# Interface changes in a minibinder against a YCII-related domain-containing protein

The target was a YCII-related domain-containing protein from the Terrabacteria group.

Target sequence: MAYFVLKFVPHRPDFPADLSDAESSVMNEHFAYWQKRLKDGVAVVYGPVGDPAGVWGLAVVEVGAHADALALRDGDPVVAGGLGVTEVYPMLNALVR

Starting binder sequence: QELPDEVEIAAALWIVLQGMQLPERAARRLFREAREIAERHGGKAAKAVERMEELINRRYPPN

Structure prediction before any mutation:
């Protein structure tokens, strides 16, 4: 098993304050997506990060290969819905609880 | 280091959106945290507070 960082960076600086109702529904799907992965043990942790340059979304995942992390990125409703981009980085090592 | 006001206000709203997908006890804890953050910013957070309460009331109607 390997660990990956998925960093969702919103396109708009006012995110999420400027979301339409349709975009809010995409965000609801996004949180449901990651809540399920957290319950299944695929996600180790997920949540918003208070970065002075703007809030972004973190997920750390435990999967079998890099391709599995890319599939998790592509399955995330915020990526398909065009709310931003998700960067994927392998962790070179991971010490977990 | 303090976060810019806009970032804290955005974080508060993000926390409410996250809470919409959690069991009631955890959701209400996050909603309380988000309200506390927004209250620190007064009028700057007015639109965010309106949106937050709209979302919360959708999940837990007051009546």
């Amino acid at each position: 098993m390997a660990y990956f960082v998925l960093k969702f960076v919103p396109h708009r600086p006012d995110f999420p304050a400027d979301l339409s109702d349709a975009e809010s529904s995409v965000m609801n799907e996004h949180f449901a997506y990651w809540q399920k992965r957290l319950k299944d043990g695929v996600a180790v942790v997920y949540g918003p990060v208070g970065d002075p340059a703007g809030v972004w979304g973190l997920a750390v995942v435990e999967v079998g290969a890099h391709a599995d992390a890319l599939a998790l990125r592509d399955g995330d409703p915020v990526v398909a819905g065009g709310l931003g981009v998700t960067e994927v980085y392998p962790m070179l090592n991971a010490l977990v609880r | 280091q303090e976060l810019p006001d806009e970032v804290e206000i955005a974080a508060a709203l993000w926390i409410v959106l996250q809470g919409m997908q959690l069991p009631e006890r955890a959701a209400r804890r996050l909603f309380r945290e988000a309200r506390e953050i927004a209250e620190r910013h007064g009028g700057k957070a007015a639109k965010a507070v309106e949106r937050m309460e709209e979302l919360i009331n959708r999940r837990y109607p007051p009546n």

All structures and binding outcomes were computed rather than measured, and reflect how a structure prediction model judged each variant's interface.

## 1. E50D

The binder change E50D was predicted to be tolerated, and the starting design remained the incumbent. Neither acidic side chain made a lasting target contact from this site in helix 3.

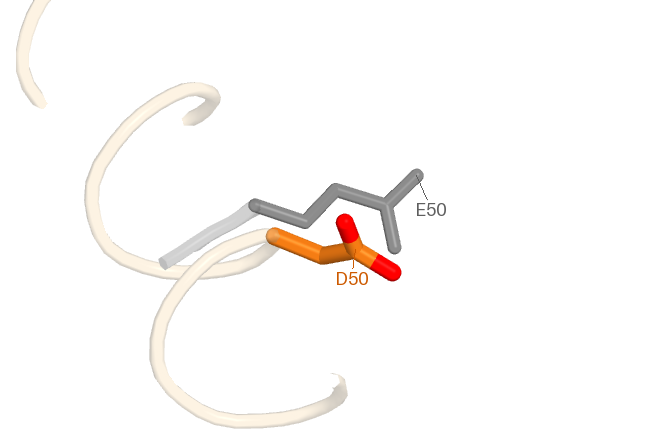
E50D, with the old side chain gray and the new one orange; target residues, blue in close-ups, are too distant to appear here. Dashes in these pictures mark polar contacts in a single prediction; the text counts only contacts that most of the models share.

## 2. R51K

R51K ranked level with the incumbent and was not kept. In helix 3, arginine had formed a salt bridge with target D21 and a hydrogen bond to S24. Lysine bonded to the backbone of target L19 instead, perhaps compensating for their loss.

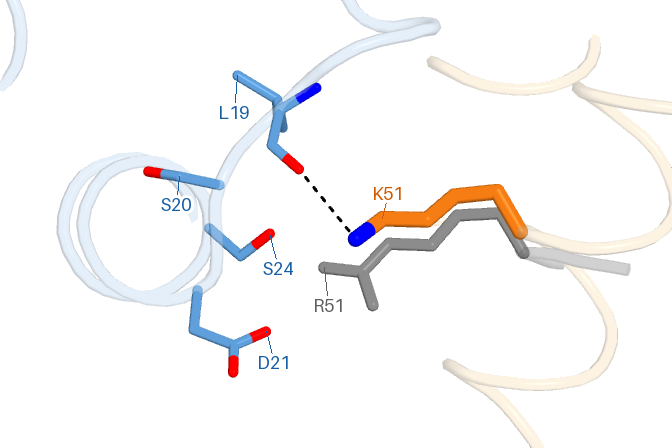
R51K beside target L19, S20, D21 and S24.

## 3. A10I

With A10I, the binder was predicted to bind more weakly. This helix 1 alanine had only grazed target F15, P16 and V55. A rigid, beta-branched side chain may fit poorly there, although the variant could not be placed reliably.

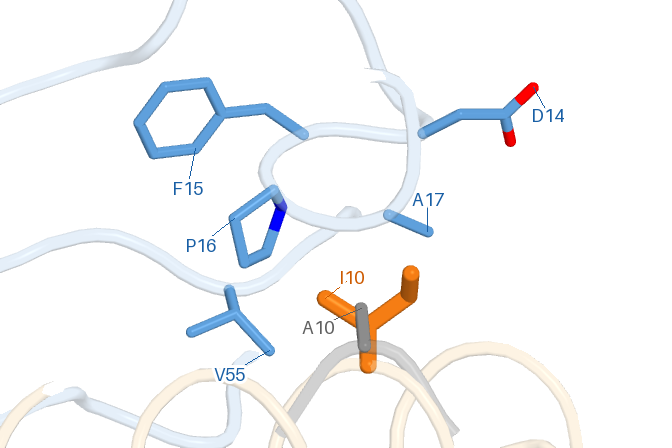
A10I near target F15, P16 and V55.

## 4. V7P, A10V, Q21G

Combining V7P, A10V and Q21G in helix 1 produced a large predicted loss. Binder V7 and A10 had lightly touched target V55 and nearby residues, while Q21 lay against target F31 and A32. No dependable pose emerged, but proline and glycine could both destabilize the helix.

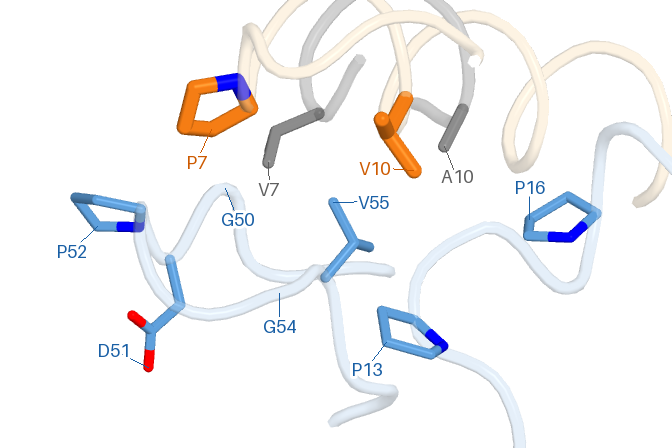
V7P and A10V near target P16, P52, G54 and V55.

## 5. V7I, L13F, Q18W

The design carrying V7I, L13F and Q18W ranked lower. Binder V7 had brushed the target loop around G54, L13 had rested on target P16 and A17, and Q18 on F31. Enlarging all three may have crowded helix 1 against the target, though the new contacts were uncertain.

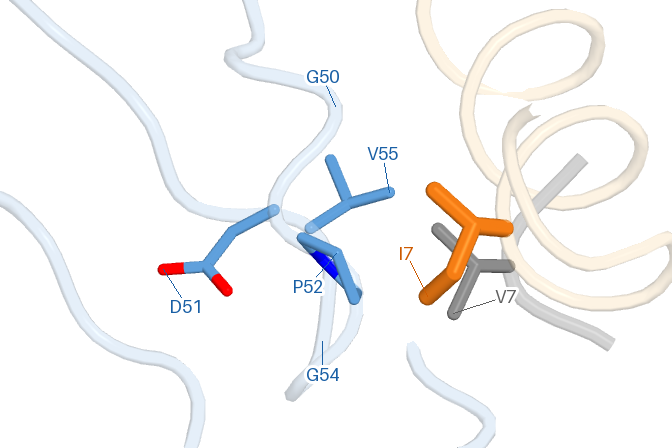
V7I beside target D51, P52, G54 and V55.

## 6. L3Y, Q21E, L22A

L3Y, Q21E and L22A together came out behind in the prediction. Of these two binder loop leucines, L3 had contacted target G50 and P52, and L22 had skimmed Q35. Glutamate added charge where glutamine had met nonpolar target F31 and A32, a possible cost that the uncertain pose could not confirm.

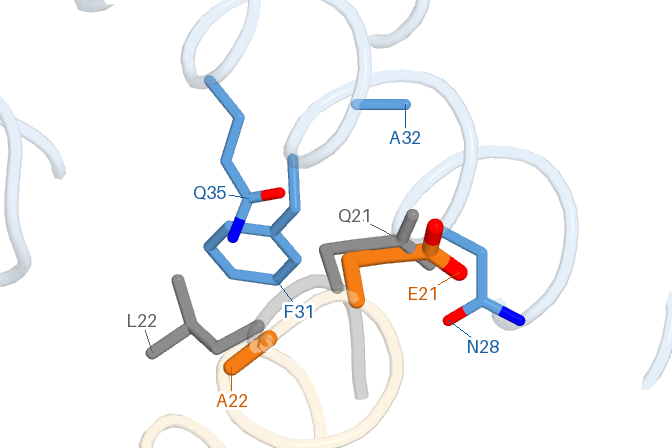
Q21E and L22A with target N28, F31, A32 and Q35.

## 7. A10R, W14F, L17V

A10R, W14F and L17V were jointly predicted to be highly damaging. On helix 1, W14 had filled a largely hydrophobic target pocket that included F8, F15, M27, F31 and V55, while L17 covered target P16 and F31. Shrinking both probably sacrificed packing, but there was no trustworthy pose, and arginine may also have contributed.

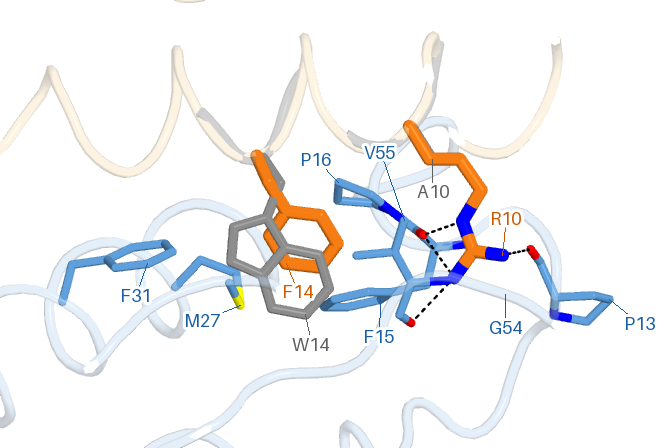
W14F and A10R among target F15, P16, M27, F31 and V55.

## 8. L3S, L13M, L22T

A predicted loss followed L3S, L13M and L22T. The variant's placement was unclear. Serine offered less nonpolar surface to target G50 and P52, and methionine was a more flexible partner for target P16 and A17, but no change could be blamed individually.

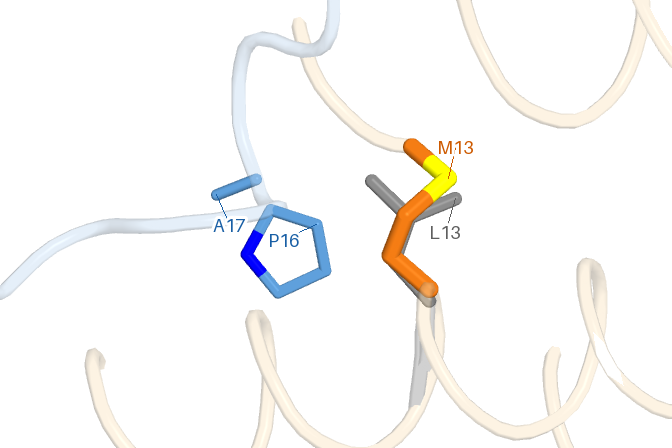
L13M next to target P16 and A17.

## 9. A10Q, L13W, R58K

A10Q, L13W and R58K left predicted binding about the same and were not carried forward. Binder Q10 hydrogen-bonded to the backbone of target F15 and V55, showing that a longer, flexible residue could fit. W13 retained contact with target P16 and A17, and binder K58 and R51 gained salt bridges to target D21 and D18, respectively. However, binder W14 lost touch with target P10, W56 and G57, possibly offsetting these additions.

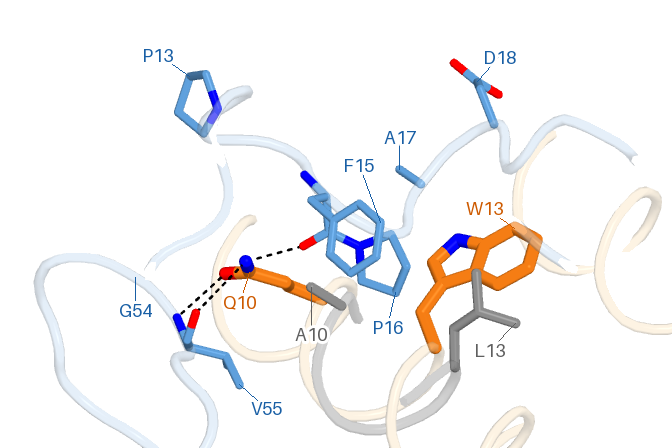
A10Q and L13W with target F15, P16, A17 and V55.

## 10. L3M, V7I, L17V

The combination of L3M, V7I and L17V ranked far lower. All three sites stayed hydrophobic, yet no reliable complex was modelled, suggesting that shape mattered too. Valine may have been too short to replace leucine against target P16 and F31, although its effect was not isolated.

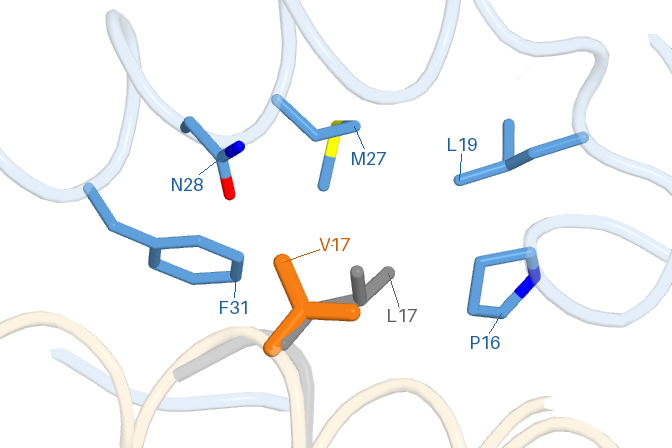
L17V facing target P16, L19, M27, N28 and F31.

## 11. P4Y, Q21N, L22N

After P4Y, Q21N and L22N, the binder was predicted to bind much more weakly. Its loop residue P4 had leaned on target P52, and Q21 on F31 and A32. Lost proline rigidity and asparagine's shorter reach were plausible causes, but the new geometry was unresolved.

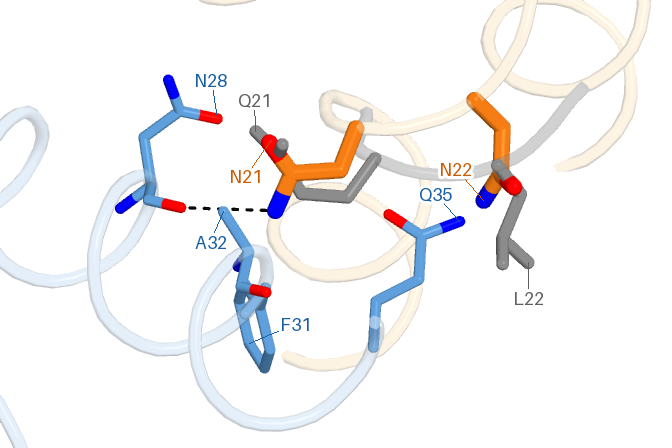
Q21N and L22N near target N28, F31, A32 and Q35.

## 12. L13F, L22E, R51Q

L13F, L22E and R51Q were predicted to be damaging as a set. Neutral glutamine could not reproduce arginine's salt bridge to target D21, and phenylalanine altered the side chain facing target P16 and A17. Without a credible pose, the cause remained open.

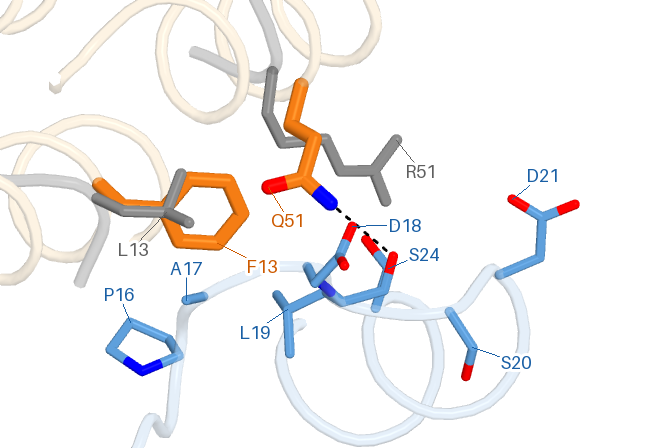
R51Q and L13F with target P16, A17, D21 and S24.

## 13. E6P, Q18M, N57D

E6P, Q18M and N57D came out even in the prediction, leaving the starting design as the incumbent. Methionine kept the contact with target F31 and added P48, while binder positions 6 and 57 made no steady contact. Binder Q1 reached target P52 and R51 bonded to the target S20 backbone, but W14 lost target P10. The added contacts brought no evident benefit.

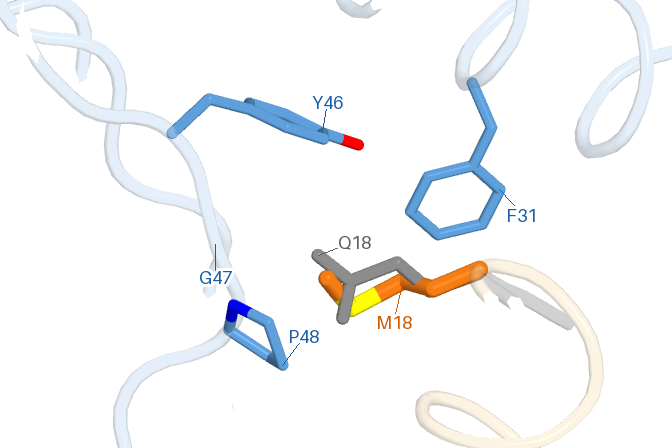
Q18M beside target F31, Y46, G47 and P48.

## 14. W14Q, Q21Y, L22F

W14Q, Q21Y and L22F came out far behind in the prediction. Replacing the binder's pocket-filling tryptophan with a smaller, polar residue was the likeliest cause. The pose was uncertain, however, and the new aromatic residues at the end of helix 1 could also have interfered.

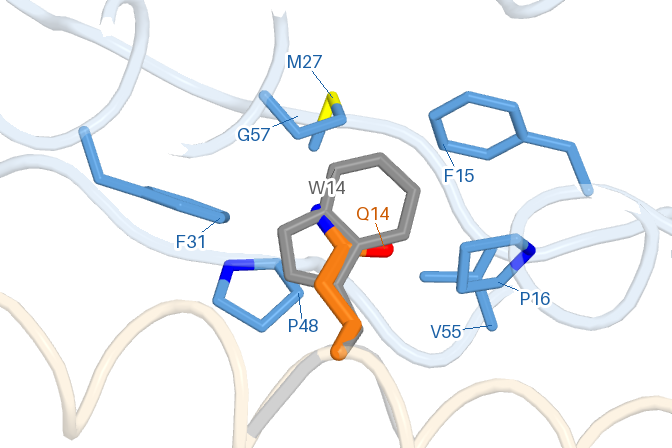
W14Q, laid onto the earlier design's pose, among target F15, M27, F31, P48 and V55.

## 15. L17F, Q21H, R51L

L17F, Q21H and R51L gave a predicted gain, and this design became the incumbent. Where binder L17 had touched target P16 and F31, phenylalanine spread across L19, S24, M27, N28 and F31, suggesting that a broad ring suited this surface. Binder H21 hydrogen-bonded to target N28 and contacted F31, A32 and Q35.

Binder L51 gave up arginine's polar bonds for contact with target L19, and binder E54 now lay near the like-charged target D21. Better packing along helix 1 may have outweighed these costs, though no change was tested alone.

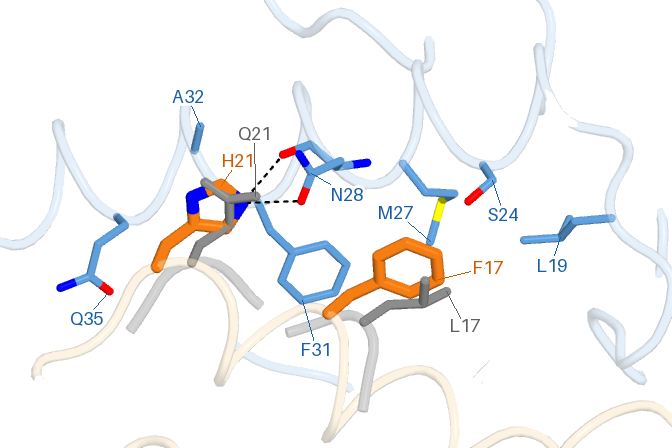
L17F and Q21H against target L19, M27, N28, F31 and Q35.

## 16. Q18M, G43P, L51R

Adding Q18M, G43P and L51R was predicted to be advantageous, and all three were kept. Binder M18 again extended from target F31 to P48, a nonpolar pair suited to methionine. R51 traded leucine's packing on target L19 for a hydrogen bond to its backbone and restored the salt bridge to target D21. P43, in binder helix 3, made no steady target contact, like the glycine before it. Since Q18M had appeared in a neutral design, arginine was a plausible but unproven source of the gain.

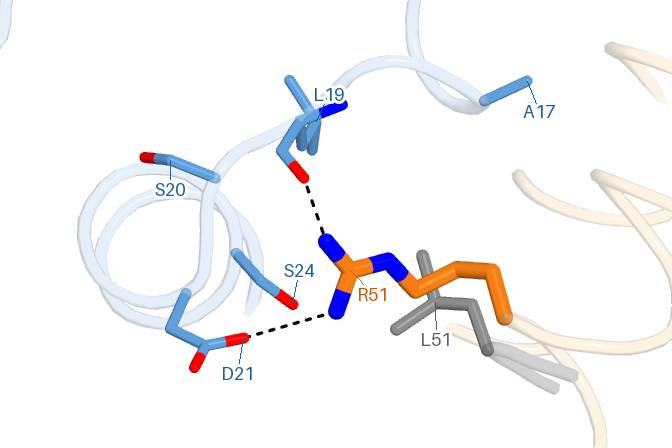
L51R alongside target L19, S20, D21 and S24.

## 17. H21Q

With H21Q alone, the binder was predicted to bind more tightly, and the change was retained. In the incumbent, histidine had hydrogen-bonded only to the backbone of target N28. Glutamine bonded to both its backbone and side chain, kept contact with target F31 and A32, and reached Q35. Its flexible amide probably matched this partly polar site better.

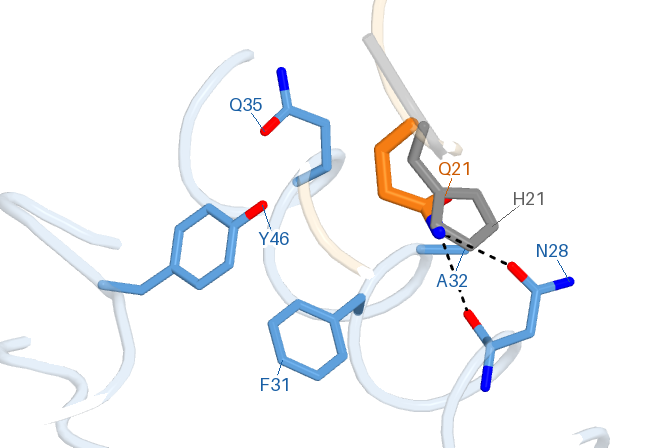
H21Q with target N28, F31, A32 and Q35.

## Final design and target preferences

Design 17 was the best overall and ranked far higher than the start. It carried L17F, Q18M and G43P, with binder positions 21 and 51 restored to their original residues.

Final binder sequence: QELPDEVEIAAALWIVFMGMQLPERAARRLFREAREIAERHGPKAAKAVERMEELINRRYPPN

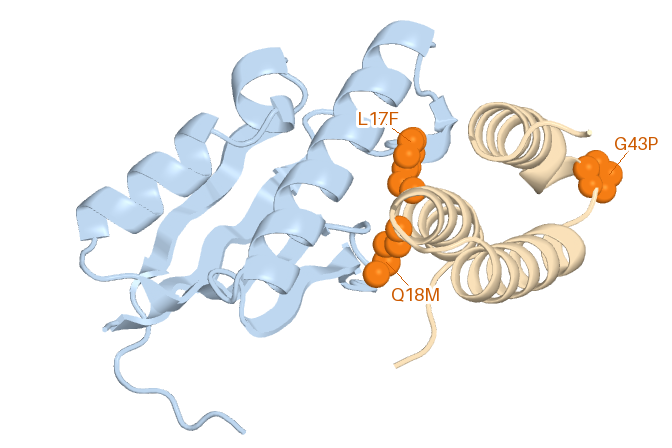
The final complex, with the target pale blue, the binder pale orange and side chains that differ from the start as orange spheres.

The predictions favored a hydrophobic face on binder helix 1: tryptophan at 14 in the target pocket, phenylalanine at 17 against target M27, N28 and F31, and leucine at 13 over target P16 and A17. Methionine at 18 fitted against target F31 and P48, though neither its benefit nor that of G43P was isolated. Binder L3 and P4 extended the interface to target P52.

Around this core, the predictions favored glutamine over histidine at binder position 21 for bonding to target N28. Arginines at 51 and 58 paired with target D21, with lysine tolerated at either site. The choices to avoid were isoleucine at 10 and, on evidence from combined changes only, smaller residues at 14 or 17 and helix-breaking residues at 7 or 21.